# An antibody Fv against a Pseudodesulfovibrio cofactor biosynthesis domain

The surface this antibody covers is part helix and part strand. Broadly, VH lies over the helices, VL lies along the strands, and the third CDR loop of each chain reaches between the two. The target is a dinitrogenase iron-molybdenum cofactor biosynthesis domain-containing protein from Pseudodesulfovibrio.

Target sequence: MELCIAGYQNRVATLLETATELRLYSLEEKDVVASGMTAMPTAGACALPSYLKAMGVDIVICGGLGKAAKDGFEAMGIQVIPWVKGPIEGVLTAYIEDSMDRMIMPGRSATTAF

Starting Fv: VH: QVQLQESGPGLVKPSETLSLTCTVSGFSDPHYATHWVRQAPGKGLEWLGVIATDGVAYYNTPFTSRLTISVDTSKNQFSLKLSSVTAADTAVYYCARMKSFAFEHWGQGTLVTVSS VL: EIVLTQSPDFQSVTPKEKVTITCRASQSVFTYLHWYQQKPDQSPKLLIKHGSRLESGIPSRFSGSGSGTDFTLTINSLEAEDAATYYCQQNQFLPFTFGQGTKLEIK

Structure prediction before any mutation:
């Protein structure tokens, strides 16, 4: 399973469009078997769904995003876990441990079911 | 089981357009990307480009002016057109599916010869 | 563009010997480098993904190591069926690229 975390300065970017780095993780069950990092596409966040599908990404973890961006990921079959905050390493750990609720921005827990 | 099969003419004249189709079957995910890779006789593998089911394509730099990749999602068919071909475009052409960042499935390949 | 340089281009090898093939990337591809085997008139076959993860069904005499810019494919105790061309490939950055290939022949 291929995971992307949209980040800024080692944290999940508060808004998807402000991300400056895309952290890539390949997971087998609870093990991180590969990791890497790439830049945002030059066309910006609107190009992310097609770009990440071309890279082979299955899941995106991000902060805030608009409905159009969320719909774009879903149209490509990419699961989105939105409204996430905190250090990328802590978010990755929370994802692996199935404890993402502690990493969700206050008042946003209902949007993680997608 | 995912299966990919390339099809098209085996011979194309110089300056004409090479046209290929890749048919994908046996997949469980309706949202996927298909890659094109070629190999000139006795040479290495060369990545040409990728297209996702939304129709957005990315091309290798040398081909941006001559290469068009397209998709017909209703038929699970991906097409490649390479214009203004020369003998240097003689190659086996593969379509491939990427999973977990690796090319897990390849078609059998189809040889296209550019010759007068 | 990421250039992948393999070494050697060609090697004539004796059965049962250990073979080492290297792949050097022009900039870090982290662990997003994969190895393929291609026999004459066949499609490429995935051997190792993510630098070191052996693909299902591949004999354990194959192994991979490395990260960043320097990667190694090792065949411990070469068998005659391992005569083939081997390619490294990165997909950390578009455009995706292959190494130029390493051809192994049996003495």
């Amino acid at each position: 399973m291929e995971l992307c975390i949209a980040g800024y300065q080692n944290r999940v970017a508060t808004l998807l469009e402000t991300a400056t780095e895309l952290r890539l993780y390949s997971l087998e069950e609870k093990d991180v078997v590969a990791s890497g990092m790439t830049a945002m596409p030059t066309a910006g966040a609107c190009a992310l769904p097609s770009y990440l599908k071309a890279m082979g990404v299955d899941i995106v973890i991000c902060g805030g995003l608009g409905k159009a961006a969320k719909d774009g990921f879903e149209a490509m079959g990419i699961q989105v876990i939105p409204w996430v905050k905190g250090p990328i390493e802590g978010v990755l750990t929370a994802y692996i441990e199935d404890s993402m609720d502690r990493m969700i921005m206050p008042g946003r827990s209902a949007t993680t079911a997608f | 089981q995912v299966q990919l099969q390339e099809s098209g003419p085996g011979l194309v004249k110089p300056s004409e357009t090479l046209s290929l189709t890749c048919t994908v079957s046996g997949f469980s995910d309706p949202h996927y990307a298909t890659h094109w890779v070629r190999q000139a006789p006795g040479k290495g593998l060369e990545w040409l480009g990728v297209i996702a089911t939304d129709g957005v394509a990315y091309y290798n730099t040398p081909f941006t002016s001559r290469l068009t990749i397209s998709v017909d999602t209703s038929k699970n068919q991906f097409s490649l057109k390479l214009s203004s071909v020369t003998a240097a475009d003689t190659a086996v052409y593969y379509c491939a599916r990427m999973k977990s960042f690796a090319f897990e499935h390849w078609g059998q390949g189809t040889l296209v010869t550019v010759s007068s | 563009e990421i250039v992948l340089t393999q070494s050697p281009d060609f090697q004539s090898v004796t059965p049962k010997e250990k073979v080492t093939i290297t792949c050097r990337a022009s900039q870090s591809v982290f662990t997003y480098l994969h190895w393929y085997q291609q026999k004459p008139d066949q499609s490429p076959k995935l051997l190792i993904k993510h630098g070191s993860r052996l693909e299902s069904g591949i004999p354990s005499r194959f192994s991979g190591s490395g990260s960043g810019t320097d990667f190694t494919l090792t065949i411990n105790s070469l068998e005659a069926e391992d005569a083939a061309t081997y390619y490294c490939q990165q997909n950390q950055f578009l455009p995706f690229t292959f190494g130029q290939g390493t051809k192994l022949e049996i003495k």

Every structure and outcome here is computed from models of the interface, and none is measured. Numbering runs sequentially along each chain. Binder residues carry VH or VL, and unprefixed residues belong to the target. Each design is built on, and compared with, the template: the best sequence so far.

## CDR-L1 on the strands, CDR-H2 on the helices

Design 1 combines VH Y32→D, VH Y58→M, VL F30→L and VL T31→L, and is a large predicted loss for binding. In the template, VH Y32 grazes K53, VH Y58 rests on Y51 and A54, VL F30 covers G36 and M37, and VL T31 hydrogen-bonds to the S35 backbone. The variant cannot be placed reliably on the target, so we have no new contacts to read and cannot single out an edit.

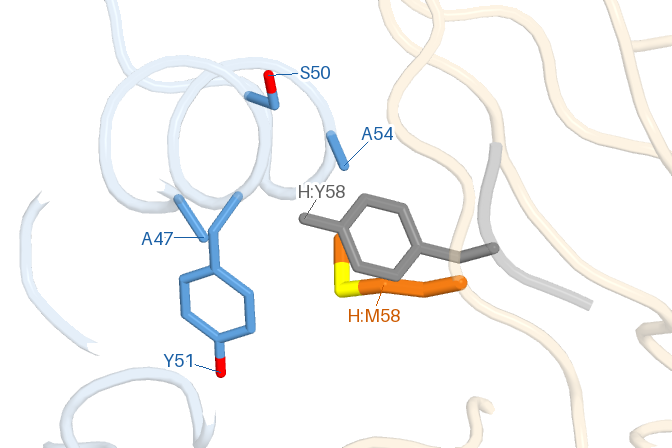
VH Y58→M near target S50, Y51 and A54, with the old side chain gray, the new one orange and target residues blue. These views use one predicted model apiece and draw its polar contacts as dashes; the description keeps to bonds found in a majority of the models.

Design 2, the VL Y32→M variant, is predicted to engage the target far more strongly than the template does. Both side chains lie against L24, S35 and G36, although methionine gives up the tyrosine's hydrogen bond to the L24 backbone. Nearby, VH F101 gains contact with Y25 and S26, VL H50 bonds to the V33 backbone, and VH S100 loses its bond to E2. A flexible nonpolar chain may fit these strands better than a rigid ring, letting neighboring loops settle. This becomes the template.

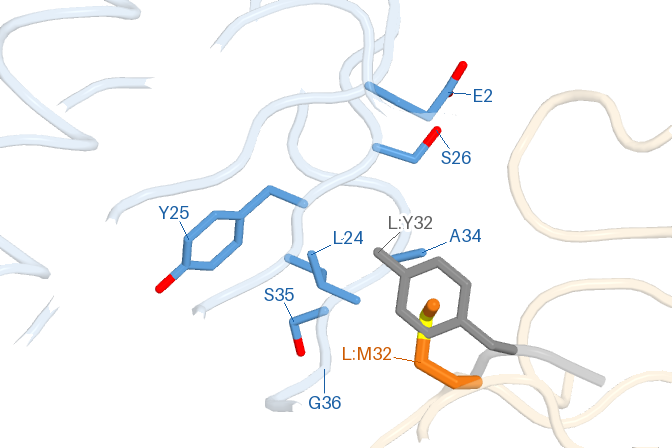
VL Y32→M beside target L24, S35 and G36.

For design 3, with VH A52→W, VH D54→H, VH Y58→L and VL H50→Y, the prediction is greatly weakened binding. The original VH residues meet the helices at S50, Y51, K53, A54 and M76, while VL H50 sits on V33 and A34. Three edits add bulk, so crowding is plausible, but there is no dependable model of this complex in which to check. The template stays.

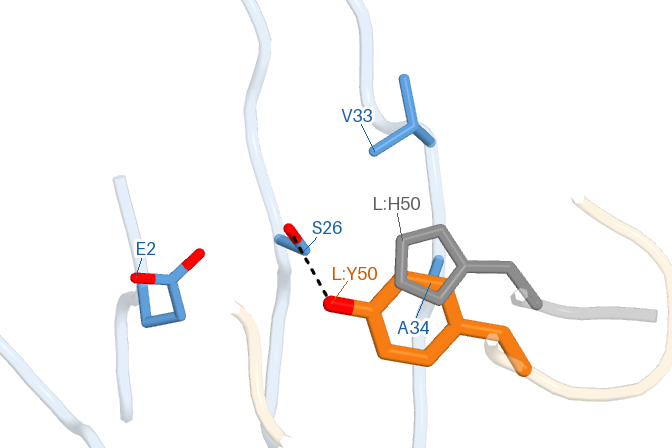
VL H50→Y near target V33 and A34.

## CDR-H3 and the flanking CDR-H1

In design 4, VH F101→L is predicted to reduce affinity sharply compared with the template. The phenyl ring spans E2, L24, Y25 and S26, whereas leucine reaches only E2 and M55. Contacts shift elsewhere too: VH D29 gains a salt bridge to K53, but VL T31 loses its main-chain pairing with S35. Hydrophobicity alone seems insufficient here, and the ring's broad face probably matters. Phenylalanine stays.

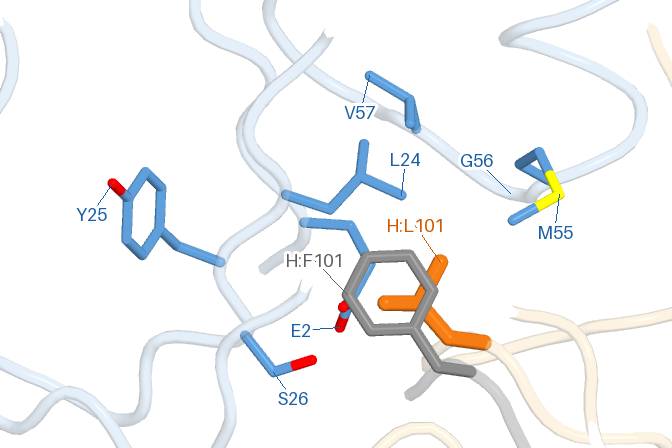
VH F101→L among target E2, L24, Y25, S26 and M55.

Design 5, VH H31→F, is modelled as about binding-neutral. Histidine hydrogen-bonds to the A75 backbone and leans on M76 and G77. Phenylalanine lacks that bond but covers the same stretch, and its own backbone bonds to K53. The exchange appears even, and like other neutral edits it is not carried forward.

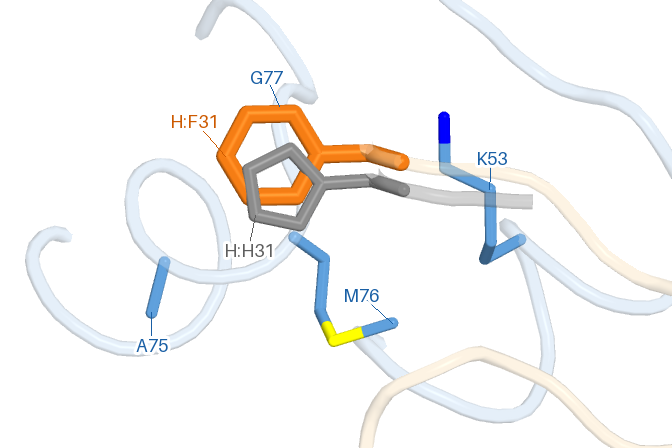
VH H31→F with target K53, A75, M76 and G77.

## Around target S35 and K53

Design 6, carrying VH S100→G, VL T31→S, VL M32→L and VL F93→Q, is expected to engage the target about as strongly as the template. Serine at VL 31 retains a hydroxyl and the hydrogen bonding to S35. Leucine at VL 32 still covers S35 and G36, though not L24. VL 93 loosens its contact with T38, and VH 100 only skims E2 and S26 either way. The set is tolerated, although opposing effects could be cancelling.

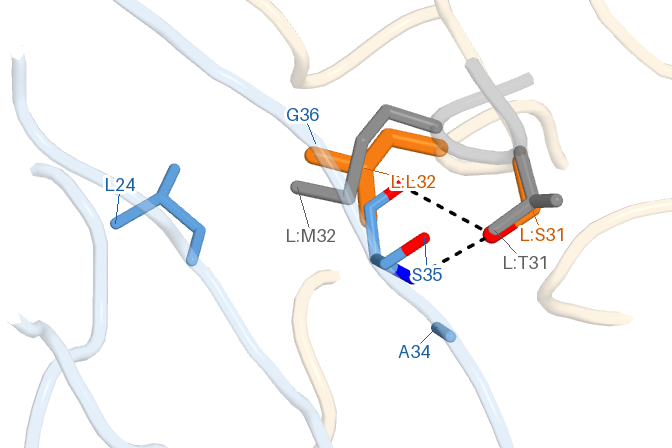
VL M32→L and VL T31→S beside target L24, S35 and G36.

For design 7, VH Y32→F, predicted binding is essentially unchanged. Either ring merely brushes K53, which suggests that the hydroxyl contributes little. VL H50 loses its bond to the V33 backbone without evident cost.

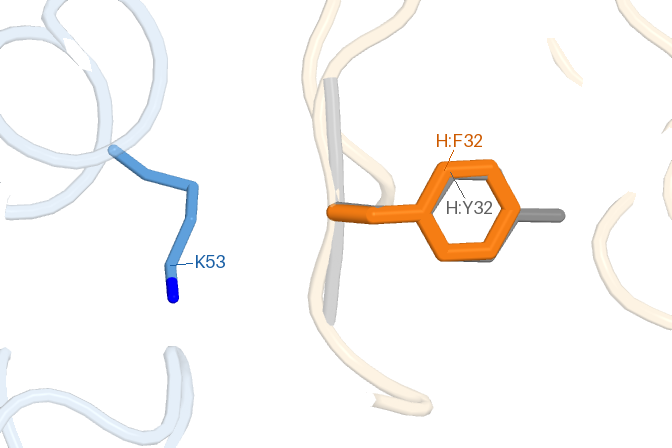
VH Y32→F near target K53.

In design 8, VL T31→L is predicted to reduce affinity greatly. Threonine holds the S35 backbone through both its main chain and its hydroxyl. Leucine makes neither interaction and scarcely reaches S35. The VL H50 bond to V33 also goes, and a new salt bridge from VH D29 to K53 does not compensate. Together with the serine tolerated in design 6, this suggests that the strand's exposed backbone needs a small polar partner. The same edit may have contributed to the loss in design 1. Threonine stays.

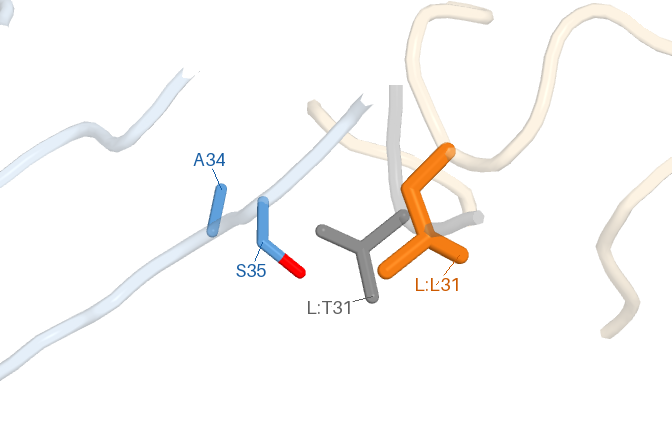
VL T31→L beside target A34 and S35.

## CDR-L2 and CDR-L3 along the strands

Design 9, VL R53→K, is roughly binding-neutral in the model. Lysine preserves the positive charge and the salt bridge to E28. It gives up arginine's contact with V33, apparently at little cost.

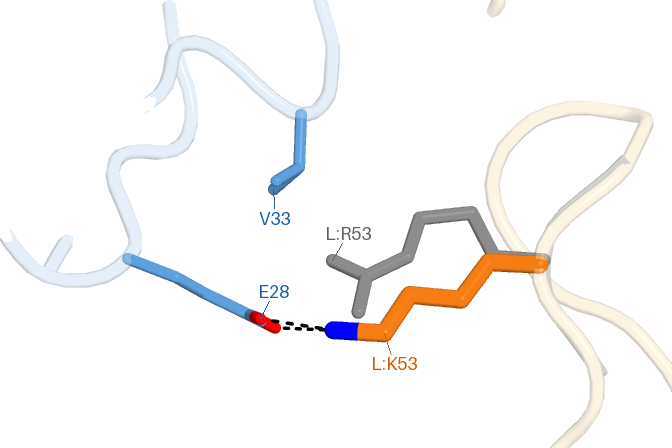
VL R53→K with target E28 and V33.

Design 10, the VL Q92→N variant, is predicted to engage the target more strongly than the template. Both amides hydrogen-bond to the M37 backbone, and both residues bond to T38 through their own main chain. Asparagine loses glutamine's packing against G36 and M37, and VH F101 loses contact with L24. The contacts therefore do not explain the gain, though a shorter chain might make the same bonds with less loss of flexibility. VL N92 joins the template.

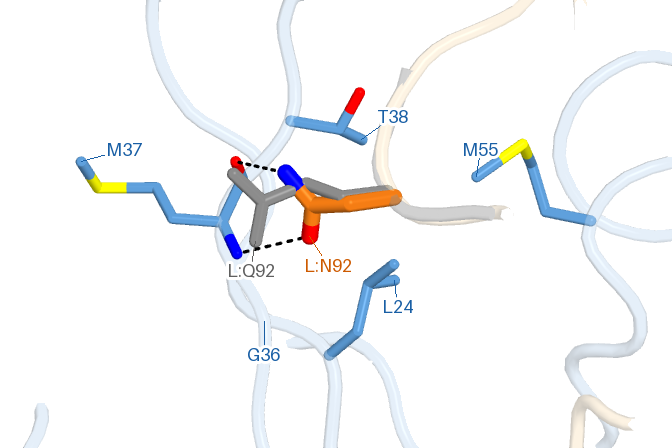
VL Q92→N beside target G36, M37 and T38.

With VL R53→L, design 11 leaves computed binding about where it was. Leucine keeps the V33 contact but cannot pair with E28, while VH F101 picks up L24 and G56. Read alongside design 9, this suggests that either of arginine's interactions can be spared.

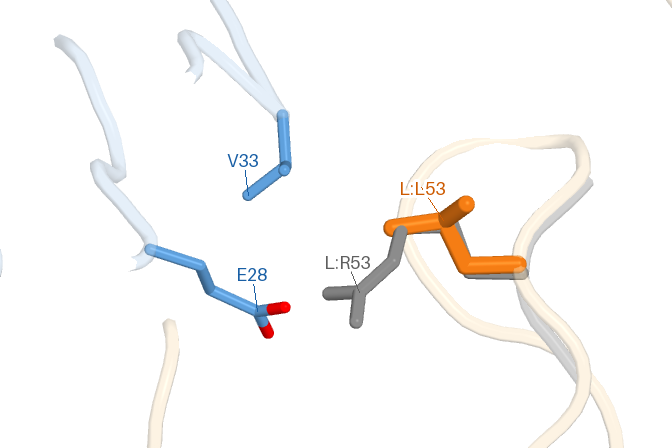
VL R53→L with target E28 and V33.

## CDR-H2 between target S50 and M76

In design 12, VH D54→W is predicted to preserve affinity. Aspartate hydrogen-bonds to S50 and touches M76, and tryptophan keeps only the M76 contact. Tolerance of such a large ring implies spare room here.

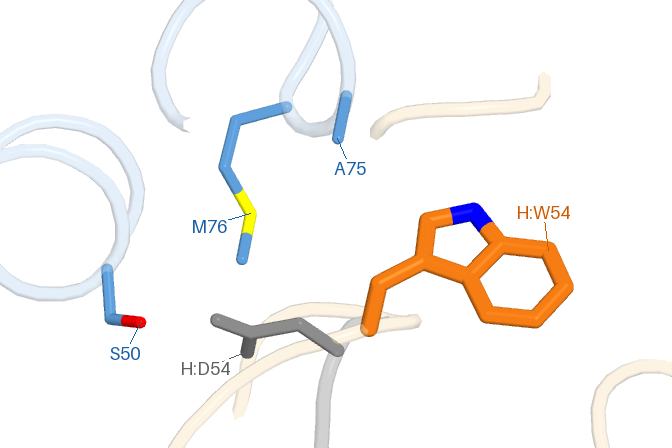
VH D54→W near target S50, A75 and M76.

Design 13, VH D54→L, is also modelled as binding-neutral. Again the S50 bond goes and the M76 contact stays, while VH F101 slips off M55. Nonpolar contact with methionine may offset the missing bond, or the bond may be worth little. The template keeps aspartate.

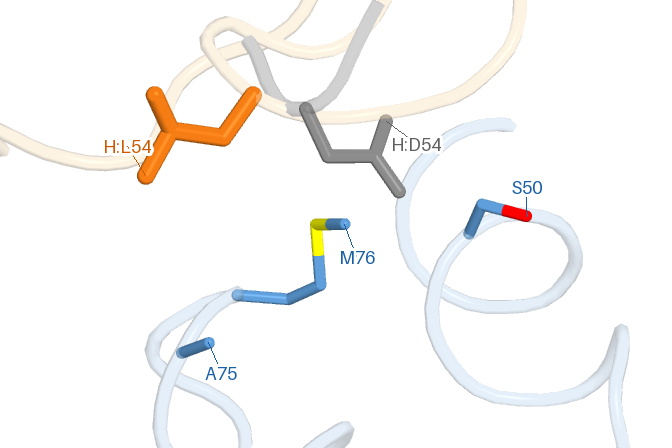
VH D54→L near target S50, A75 and M76.

## The third loops around target M55 and T38

Design 14, with VH M98→L, VL M32→L, VL N91→S and VL F96→Y, is predicted to engage the target more strongly than the template. Leucine at VH 98 settles against M55, which methionine only grazed. Leucine at VL 32 covers L24, S35 and G36, where this template's methionine meets only S35. VL 91 remains marginal, and VL 96 and VH F101 ease off M55. Elsewhere, VH S100 bonds to E2, and A54 exchanges contact with VH Y58 for contact with VH A33 and a backbone hydrogen bond with VH H35.

The center may be seating more closely, but no single edit can take the credit. Recall that VL M32→L also appears in the neutral design 6. All four edits enter the template.

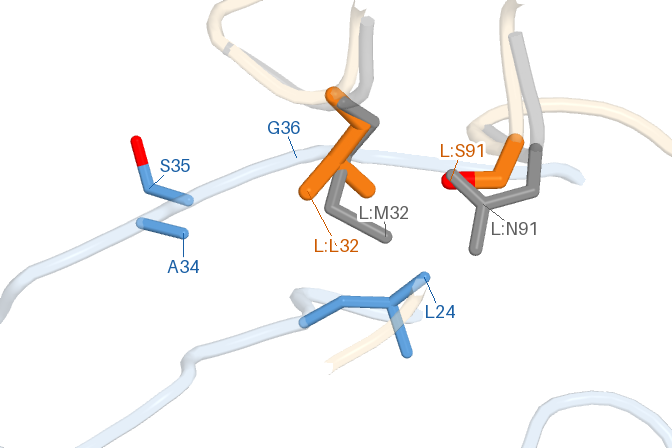
VL M32→L and VL N91→S near target L24, S35 and G36.

For design 15, combining VH Y32→F, VL R53→T, VL N92→Y and VL F93→S, the prediction is much weaker binding. VL 53 loses the E28 salt bridge and most of its V33 contact, and VL 93 largely leaves T38. Tyrosine at VL 92 retains the hydrogen bonding and adds packing against M37 and T38, while VH 32 still only brushes K53. Since the other three positions tolerate edits in earlier designs, bulk at VL 92 is one suspect, and accumulated small losses are another. None is kept.

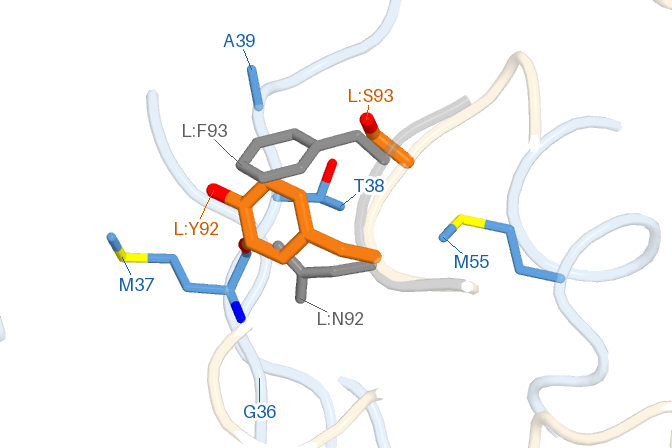
VL N92→Y and VL F93→S with target M37, T38 and M55.

## The VH loops over the helices and target E2

In design 16, VH H31→L is expected to preserve affinity. Leucine gives up histidine's hold on A75, M76 and G77 and finds no lasting partner. Meanwhile VH A52 gains contact with S50, and VH Y58 meets A54 and bonds to the Y51 backbone. CDR-H2 may be compensating for CDR-H1.

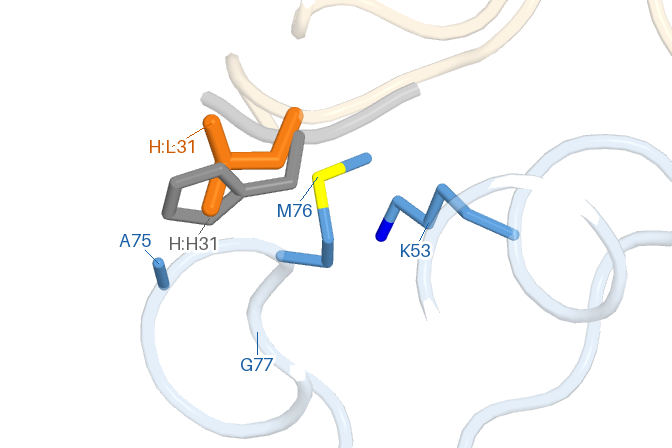
VH H31→L near target A75, M76 and G77.

Design 17, VH Y58→F, is computed to be about binding-neutral. Phenylalanine keeps the Y51 contact and adds S50 and A54, so the hydroxyl looks dispensable. Whether the ring is necessary remains open, because methionine and leucine appear here only among the combined edits of designs 1 and 3.

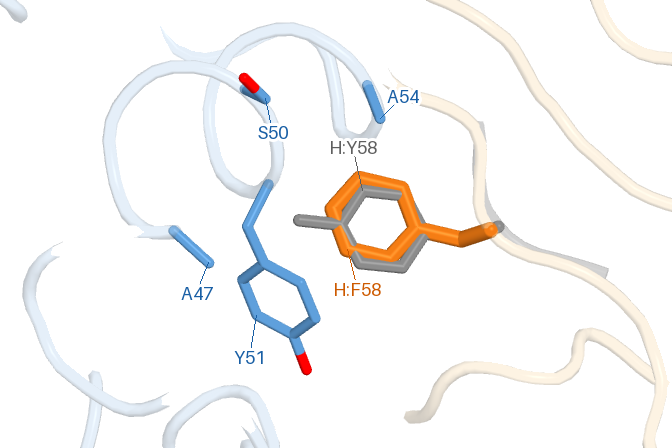
VH Y58→F beside target S50, Y51 and A54.

Design 18, with VH A52→Y, VH V56→S, VH S100→R and VL F93→R, is predicted to engage the target less strongly than the template. New polar contacts form: VH Y52 bonds to the K53 backbone, VL R93 bonds to T38, and VH R100 trades serine's E2 bond for a salt bridge to E28. However, VH 56 leaves S50, VL 93 loses its ring packing, and VH H31 releases A75, M76 and G77. Polar groups must shed water to pair, so the new bonds may not repay the lost fit. The template stays.

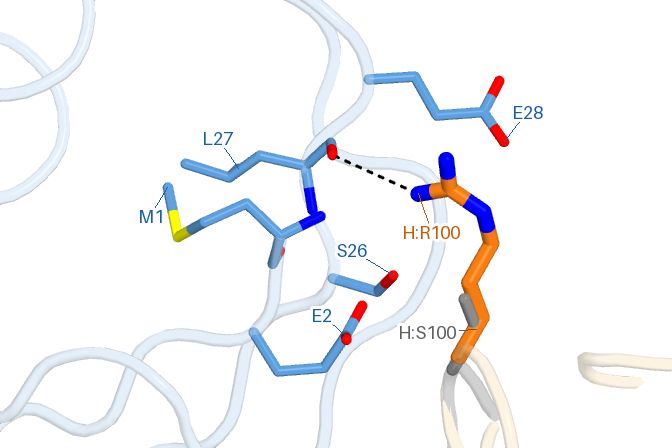
VH S100→R near target E2, S26 and E28.

## The interface as a whole

Design 14 ranks highest in the series, with predicted binding far stronger than that of the starting Fv. It differs from the start by VH M98→L, VL Y32→L, VL N91→S, VL Q92→N and VL F96→Y.

Final Fv: VH: QVQLQESGPGLVKPSETLSLTCTVSGFSDPHYATHWVRQAPGKGLEWLGVIATDGVAYYNTPFTSRLTISVDTSKNQFSLKLSSVTAADTAVYYCARLKSFAFEHWGQGTLVTVSS VL: EIVLTQSPDFQSVTPKEKVTITCRASQSVFTLLHWYQQKPDQSPKLLIKHGSRLESGIPSRFSGSGSGTDFTLTINSLEAEDAATYYCQQSNFLPYTFGQGTKLEIK

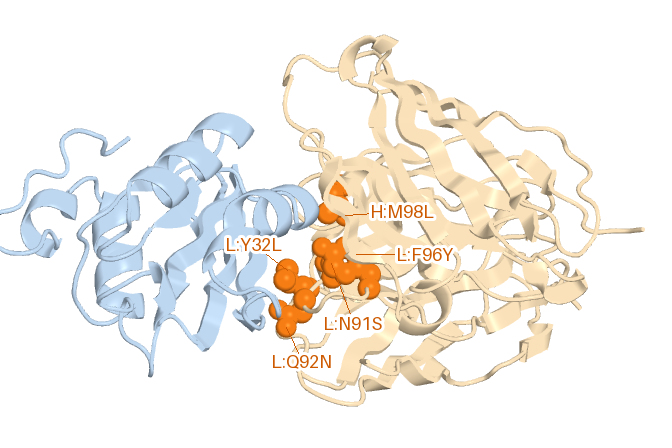
The whole final complex, with the target pale blue, the binder pale orange and side chains that differ from the start as orange spheres.

The predictions favor an aromatic ring at VH 101 against E2, Y25 and S26, and a small hydroxyl-bearing residue at VL 31 for the S35 backbone. They favor methionine or leucine at VL 32, over L24, S35 and G36, and the short amide of asparagine at VL 92, beside M37 and T38. Leucine at VH 98, against M55, is supported only as part of a group with VL L32, VL S91 and VL Y96.

VH 31, VH 54 and VL 53 accept varied single edits, and VH 32 and VH 58 can each spare a hydroxyl. The models advise against leucine at VH 101 or VL 31 and tyrosine at VL 32. Less certainly, they disfavor large rings at VH 52 and VL 92, which appear only in combinations predicted to weaken binding.